Mutating an antibody Fv against Csm2

The target is the CRISPR system Cms protein Csm2 from Chromatiaceae: MDLSRVRFGANLEAQLFNEVAQRCAKTISESNQRCNKPSQLRRFYDELLMWVAKVEQAPERFAEYRPFILMLNAKAAYAKGRDLVDANFVALLNHCLRQAEDAKTLGQVKLFLEAFLGFYKAERPREN

The starting Fv, with heavy (H:) and light (L:) chains each numbered sequentially: VH: QVQLVQSGAEVKKPGASVKVSCKASGYLFKLFIINWMRQAPGQGLEWMGWIPPKNGETTYADKFQGRVTFTLDTSISTAYMELSRLRSDDTAVYYCARMLDFKGLSFLDKWGQGTLVTVSS VL: DVVMTQSPLSLPVTLGQPASISCRSSQSVVSSDKVDLLHWYLQKPGQSPQLLIYLVFLPHWGVPDRFSGSGSGTDFTLKISRVEAEDVGVYYCMQTLQLPYTFGQGTKLEIK

All structures and outcomes here are computed predictions, so experiments could show something different.

Regarding L:K34L, the first candidate is predicted to bind the target far more loosely than the starting design. L:Lys34 in CDR-L1 rests against target Gly81, and with leucine there the Fv has no reliably modelled placement. A long, flexible side chain with a charged tip may suit this spot better than a branched hydrocarbon. The lysine stays.

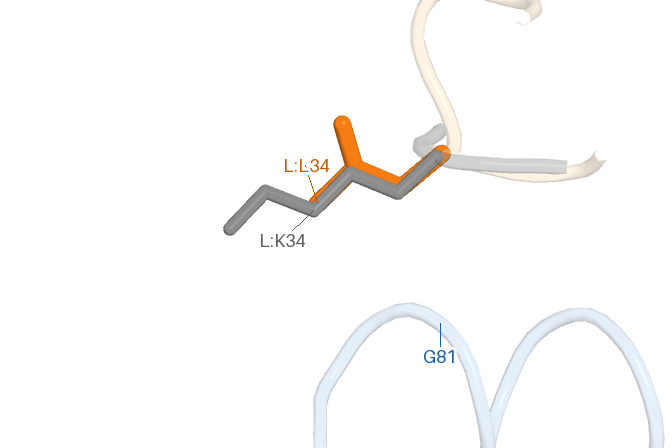
L:K34L beside target Gly81, with the old side chain in gray, the new one in orange and target residues in blue. Only one of the repeated predictions is pictured each time, with dashes for its possible hydrogen bonds; the text goes by what most predictions agree on, which may be fewer bonds.

L:P59Q seems to enhance predicted affinity greatly. L:Pro59 in CDR-L2 simply lies against target Arg98. Glutamine keeps that contact, hydrogen bonds to the arginine and adds a backbone hydrogen bond to target Asn94, while L:Asp65 gains a salt bridge with target Arg7. Proline restricts the backbone and lacks an amide hydrogen, so removing it may matter as much as adding glutamine. This becomes the best design so far.

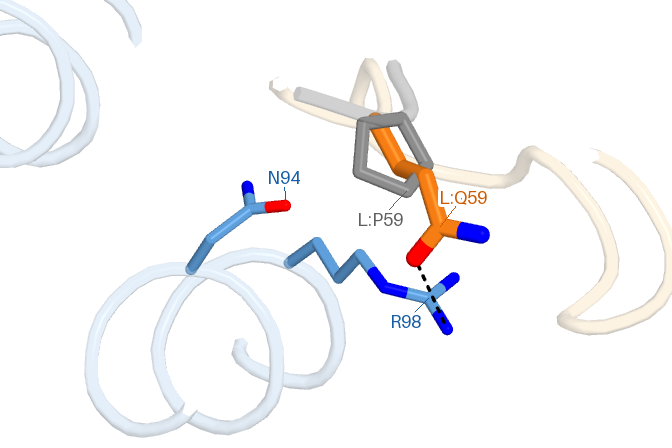
L:P59Q with target Asn94 and Arg98.

If this design is given L:L55I, it is expected to bind the target worse. L:Leu55 in CDR-L2 touches target Ala74, and isoleucine reaches Ala77 as well. CDR-H3 picks up contacts with target Met71 and Lys75, but the salt bridge from L:Asp65 to target Arg7 disappears. Branching next to the backbone may shift the fit unfavorably despite the extra packing. Leucine is retained.

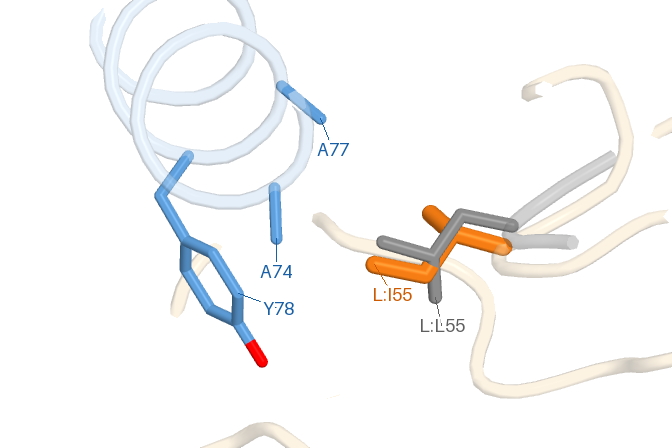
L:L55I with target Ala74, Ala77 and Tyr78.

For H:M99A against this target, the prediction is essentially no effect. Neither side chain at this CDR-H3 position makes a lasting contact with Csm2. Nearby, H:Leu100 gains packing with target Met71 and H:Phe102 with target Lys75 and Tyr78, while H:Gly104 loses its backbone hydrogen bond to that tyrosine. These changes may cancel out, and the mutation is not carried forward.

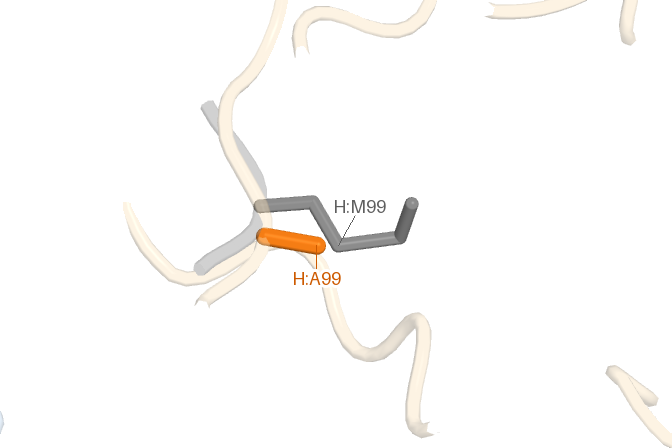
H:M99A, with no target residue near enough to be drawn.

Here L:V35M sharply lowers computed binding. L:Val35 in CDR-L1 sits against target Tyr78, whereas the methionine candidate settles into no dependable binding arrangement. The longer side chain may not fit a space that suits compact valine, although there are no trustworthy new contacts to check that against. Valine stays.

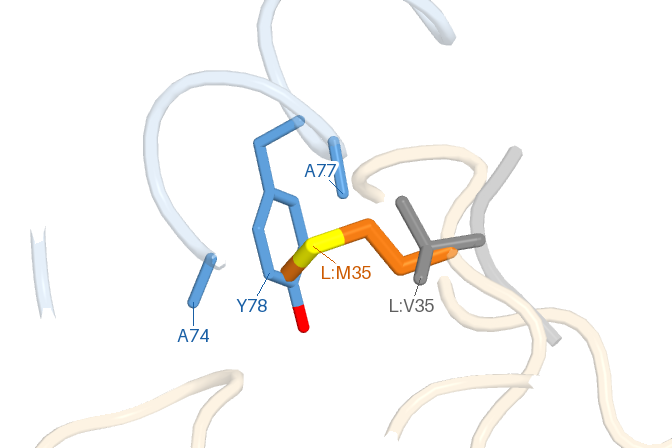
L:V35M overlaid on the earlier design's pose, with target Ala74, Ala77 and Tyr78.

Our model suggests that H:D109Y enhances recognition of the target. H:Asp109 in CDR-H3 has no consistent partner on Csm2, but tyrosine reaches target Pro67. H:Leu100 moves from target Phe68 to Pro67, and H:Tyr27 gains contacts with target Arg61 and Glu64. In exchange, H:Gly104 loses its backbone bond to target Tyr78 and H:Leu105 leaves target Met71. Aromatic rings pack well against proline, which plausibly helps outweigh those losses. The mutation joins L:P59Q in the best design so far.

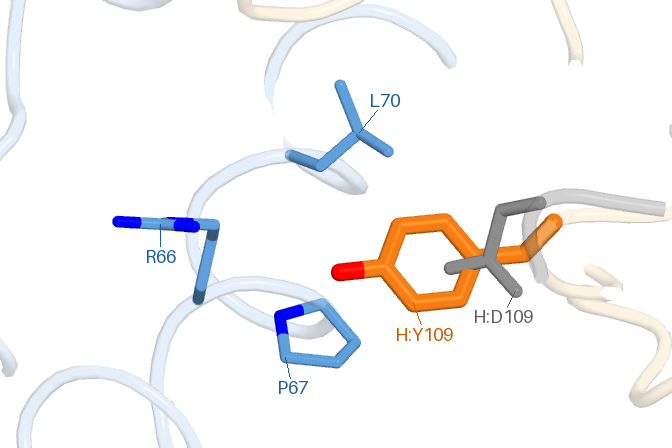
H:D109Y with target Arg66, Pro67 and Leu70.

As for H:Y109M/L:W61Q, this candidate is predicted to bind more loosely than the best design so far. H:Met109 still touches target Pro67. In CDR-L2, L:Trp61 lies against target Arg66 and Arg98, while glutamine hydrogen bonds to Arg66 and contacts Leu70 but gives up Arg98. Losing broad aromatic surfaces may cost more than a hydrogen bond returns, though the two mutations cannot be judged separately. Neither is kept.

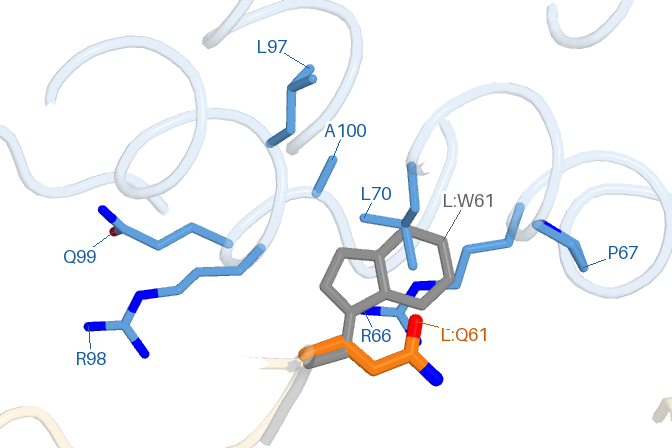
L:W61Q with target Arg66, Pro67, Leu70 and Arg98 among the surrounding residues.

H:F32V/H:F107W appears to enhance modelled affinity. H:Phe32 in CDR-H1 contacts target Pro67 and Phe68, and valine holds on to neither. In CDR-H3 the reverse happens: H:Phe107 has no stable target contact, but tryptophan reaches target Met71 and Ala74. Some packing is lost elsewhere, between H:Tyr27 and target Arg61, H:Leu28 and target Glu64, and L:Tyr54 and target Asn73. The larger ring covering a hydrophobic helix face is an attractive explanation, but neither mutation is tested alone. Both enter the best design so far.

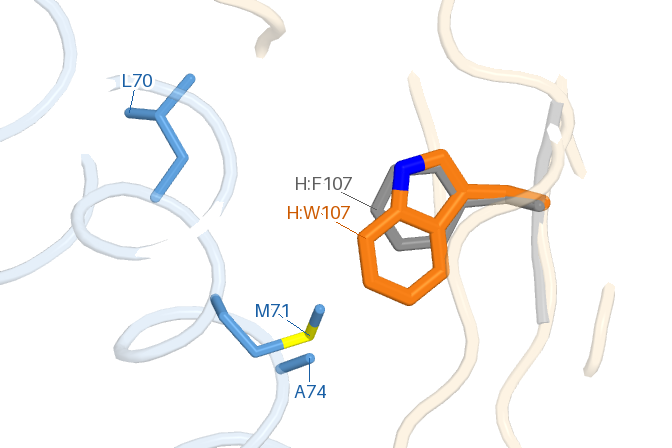
H:F107W with target Leu70, Met71 and Ala74.

Given L:H60F, the binder is expected to bind the target worse. L:His60 in CDR-L2 only grazes target Leu70 and Arg98, and phenylalanine makes fuller contact with Leu70. H:Leu100 also gains target Phe68, but H:Phe102 loses target Ala74, H:Trp107 loses target Met71 and L:Trp61 loses target Arg98. The local gain seems to disturb packing across both chains, so histidine stays.

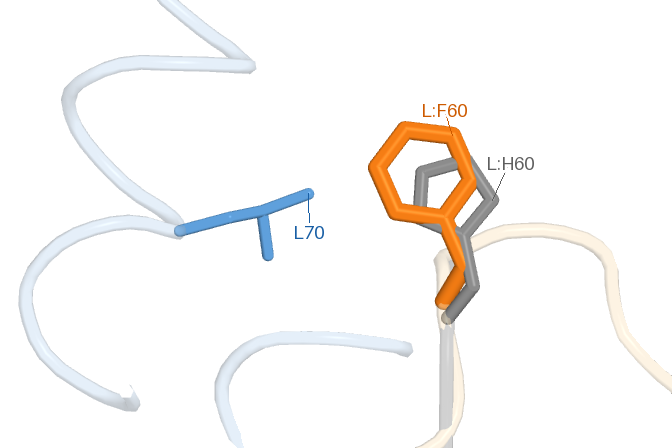
L:H60F with target Leu70.

For L:D33I against Csm2, the computed verdict is no real effect. Aspartate and isoleucine at this CDR-L1 position both lean on target Tyr78. Since an acid and a hydrocarbon do about equally well, the negative charge is probably not essential. The best design so far keeps L:Asp33.

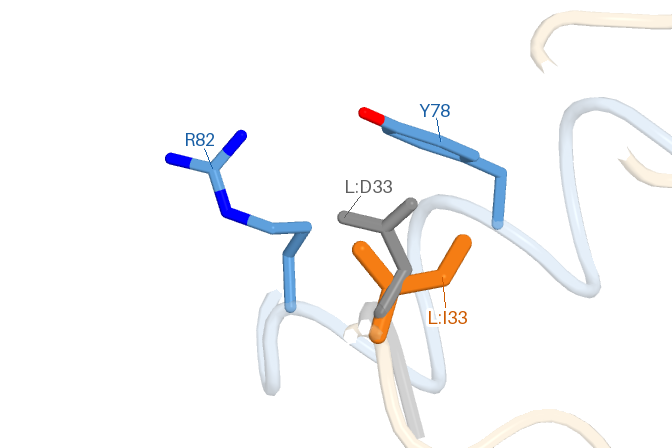
L:D33I with target Tyr78 and Arg82.

Here H:W107I/L:D33R lowers predicted binding. Where H:Trp107 covers target Met71 and Ala74, isoleucine only brushes Ala74. L:Arg33 keeps the contact with target Tyr78 and adds a hydrogen bond to it, while L:Tyr54 gains packing with target Asn73 and L:Trp61 with target Leu70. The missing tryptophan surface is a likely cause, but the arginine could also contribute. The pair is dropped.

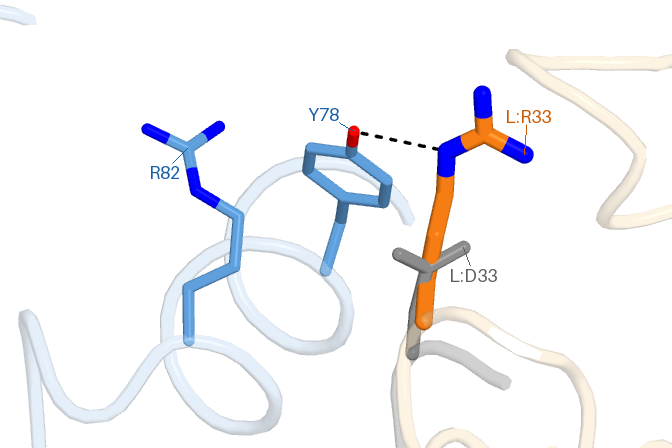
L:D33R with target Tyr78 and Arg82.

Our model suggests that H:K103Y hinders recognition of the target. H:Lys103 in CDR-H3 lies against target Tyr78, which the new tyrosine hardly reaches. A flexible lysine can drape its methylene groups over an aromatic ring, and a rigid replacement may be unable to follow that path. Lysine is retained.

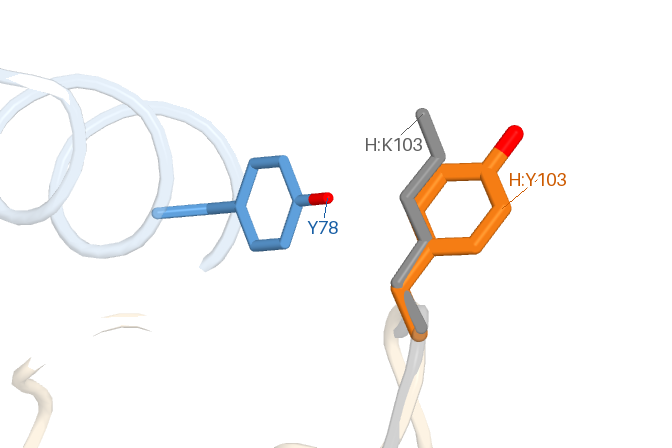
H:K103Y with target Tyr78.

Regarding L:Y54R on this binder, the prediction is much looser binding. L:Tyr54 is a framework residue that hydrogen bonds to target Asn73, and with arginine no convincing complex emerges. Arginine can form hydrogen bonds too, so the position probably depends on the ring's shape or tolerates a positive charge poorly. Tyrosine stays.

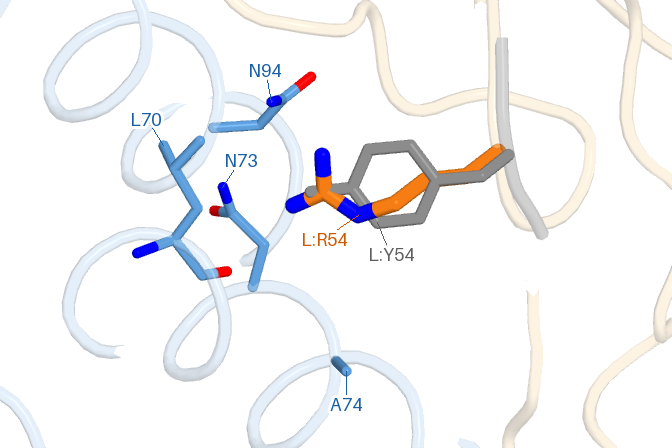
L:Y54R overlaid on the earlier design's pose, with target Leu70, Asn73, Ala74 and Asn94.

H:L28F/H:Y109G seems to diminish computed affinity. H:Leu28 in CDR-H1 just skims target Glu64, whereas phenylalanine settles against target Phe68. Glycine removes the contact between H:Tyr109 and target Pro67. H:Arg98 now touches that proline, but H:Leu100 lets go of it, and H:Tyr27 loses target Glu64. Poorer coverage of the proline could explain the result, though this pair alone cannot establish that. It is not carried forward.

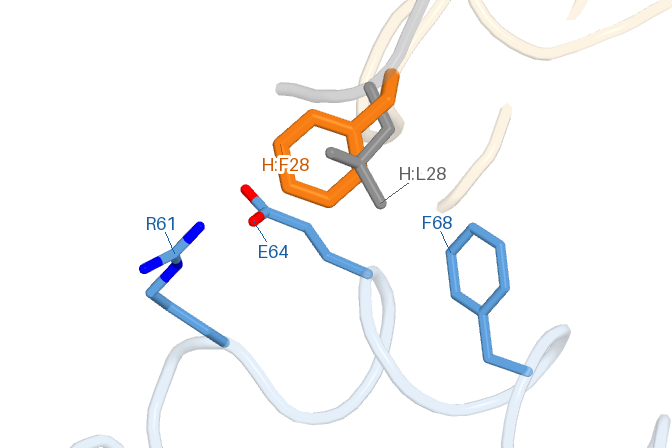
H:L28F with target Arg61, Glu64 and Phe68.

If the binder receives L:L55V/L:W61E, it is predicted to bind the target worse. Valine loses the contact that L:Leu55 makes with target Ala74 and scarcely reaches Ala77. L:Trp61 spans target Arg66, Arg98 and Glu101, while glutamate forms a salt bridge with Arg66 and touches Leu70, leaving the other two. The new charge pair apparently cannot make up for the lost packing, although either mutation could be responsible. Both are discarded.

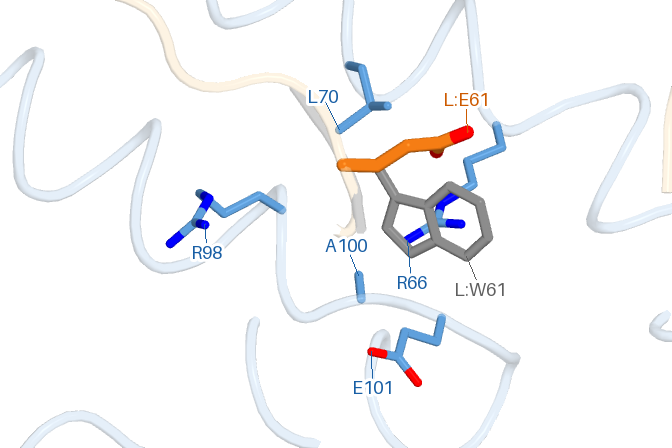
L:W61E with target Arg66, Leu70, Arg98, Ala100 and Glu101.

For H:L28F alone, the modelled effect on binding is about nil. Phenylalanine trades a glancing contact with target Glu64 for packing against target Tyr65 and Phe68, and the contacts do not explain why this brings no benefit. It does point to H:Y109G as the damaging half of the earlier pair. H:Leu28 is kept.

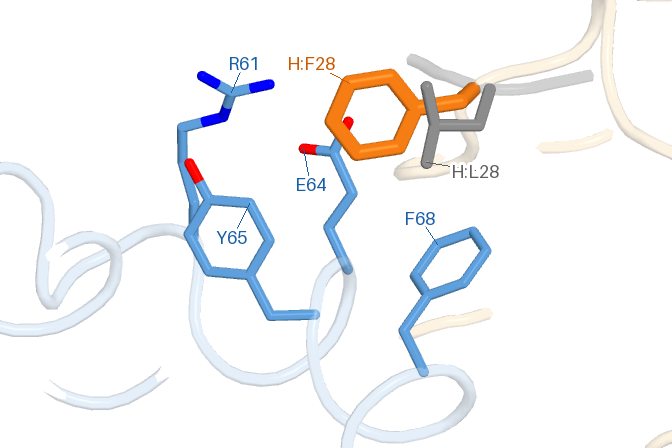
H:L28F with target Arg61, Glu64, Tyr65 and Phe68.

Here L:Q59L keeps predicted binding roughly steady. Leucine cannot make glutamine's hydrogen bond to target Arg98, yet it still rests against that arginine and preserves the backbone bond to target Asn94. The large gain from L:P59Q therefore probably comes from replacing proline and allowing the backbone interaction, with little owed to the side-chain amide. Glutamine stays.

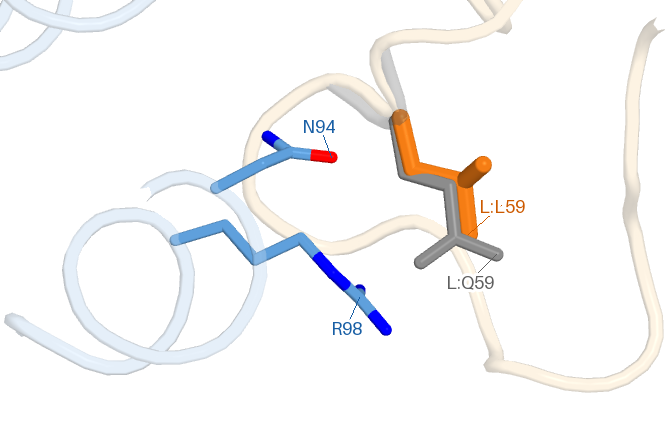
L:Q59L with target Asn94 and Arg98.

The best design overall carries H:F32V/H:F107W/H:D109Y/L:P59Q and is predicted to bind far better than the start, with a confidently modelled interface: VH: QVQLVQSGAEVKKPGASVKVSCKASGYLFKLVIINWMRQAPGQGLEWMGWIPPKNGETTYADKFQGRVTFTLDTSISTAYMELSRLRSDDTAVYYCARMLDFKGLSWLYKWGQGTLVTVSS VL: DVVMTQSPLSLPVTLGQPASISCRSSQSVVSSDKVDLLHWYLQKPGQSPQLLIYLVFLQHWGVPDRFSGSGSGTDFTLKISRVEAEDVGVYYCMQTLQLPYTFGQGTKLEIK

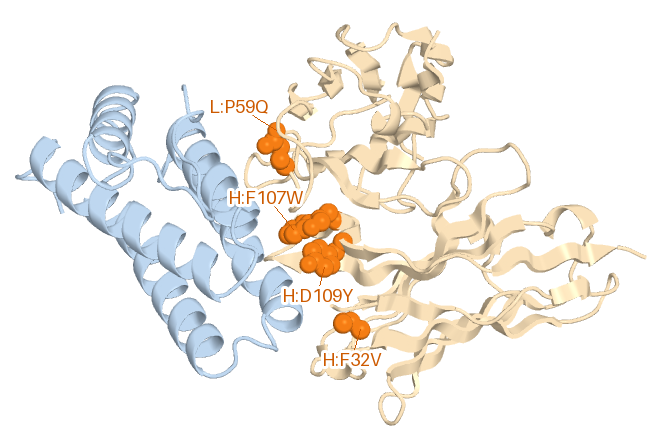
The whole final complex, with the target in pale blue, the binder in pale orange and side chains that differ from the start as orange spheres.

For a binder to this site, the predictions favor large hydrophobic side chains in CDR-H3 along the target's helical surface from Pro67 to Tyr78. H:Tyr109 on target Pro67 has the most direct support. H:Trp107 on target Met71 and Ala74 is also favored, though its gain is only seen together with H:Val32. H:Leu100 and H:Phe102 cover the same surface but are never varied, and flexible H:Lys103 suits target Tyr78 better than another tyrosine does.

On the light chain, the predictions favor a residue at L:59 whose backbone can bond to target Asn94, with glutamine and leucine serving about equally. They also favor keeping L:Tyr54 at target Asn73, L:Leu55 at target Ala74, L:Lys34 at target Gly81 and compact L:Val35. L:Trp61 across target Arg66 and Arg98 looks worth preserving, although its replacements only come in pairs. L:Asp65, also never varied, supplies salt bridges to target Arg7 and Arg98.

The choices to avoid most, by these predictions, are L:K34L, L:V35M, L:Y54R and proline at L:59, followed by L:L55I, L:H60F, H:K103Y and glycine at H:109. H:L28F, H:M99A and L:D33I are tolerated without helping. Judge any added contact by what it displaces, because several candidates gain packing, a hydrogen bond or a salt bridge and are still predicted to bind worse.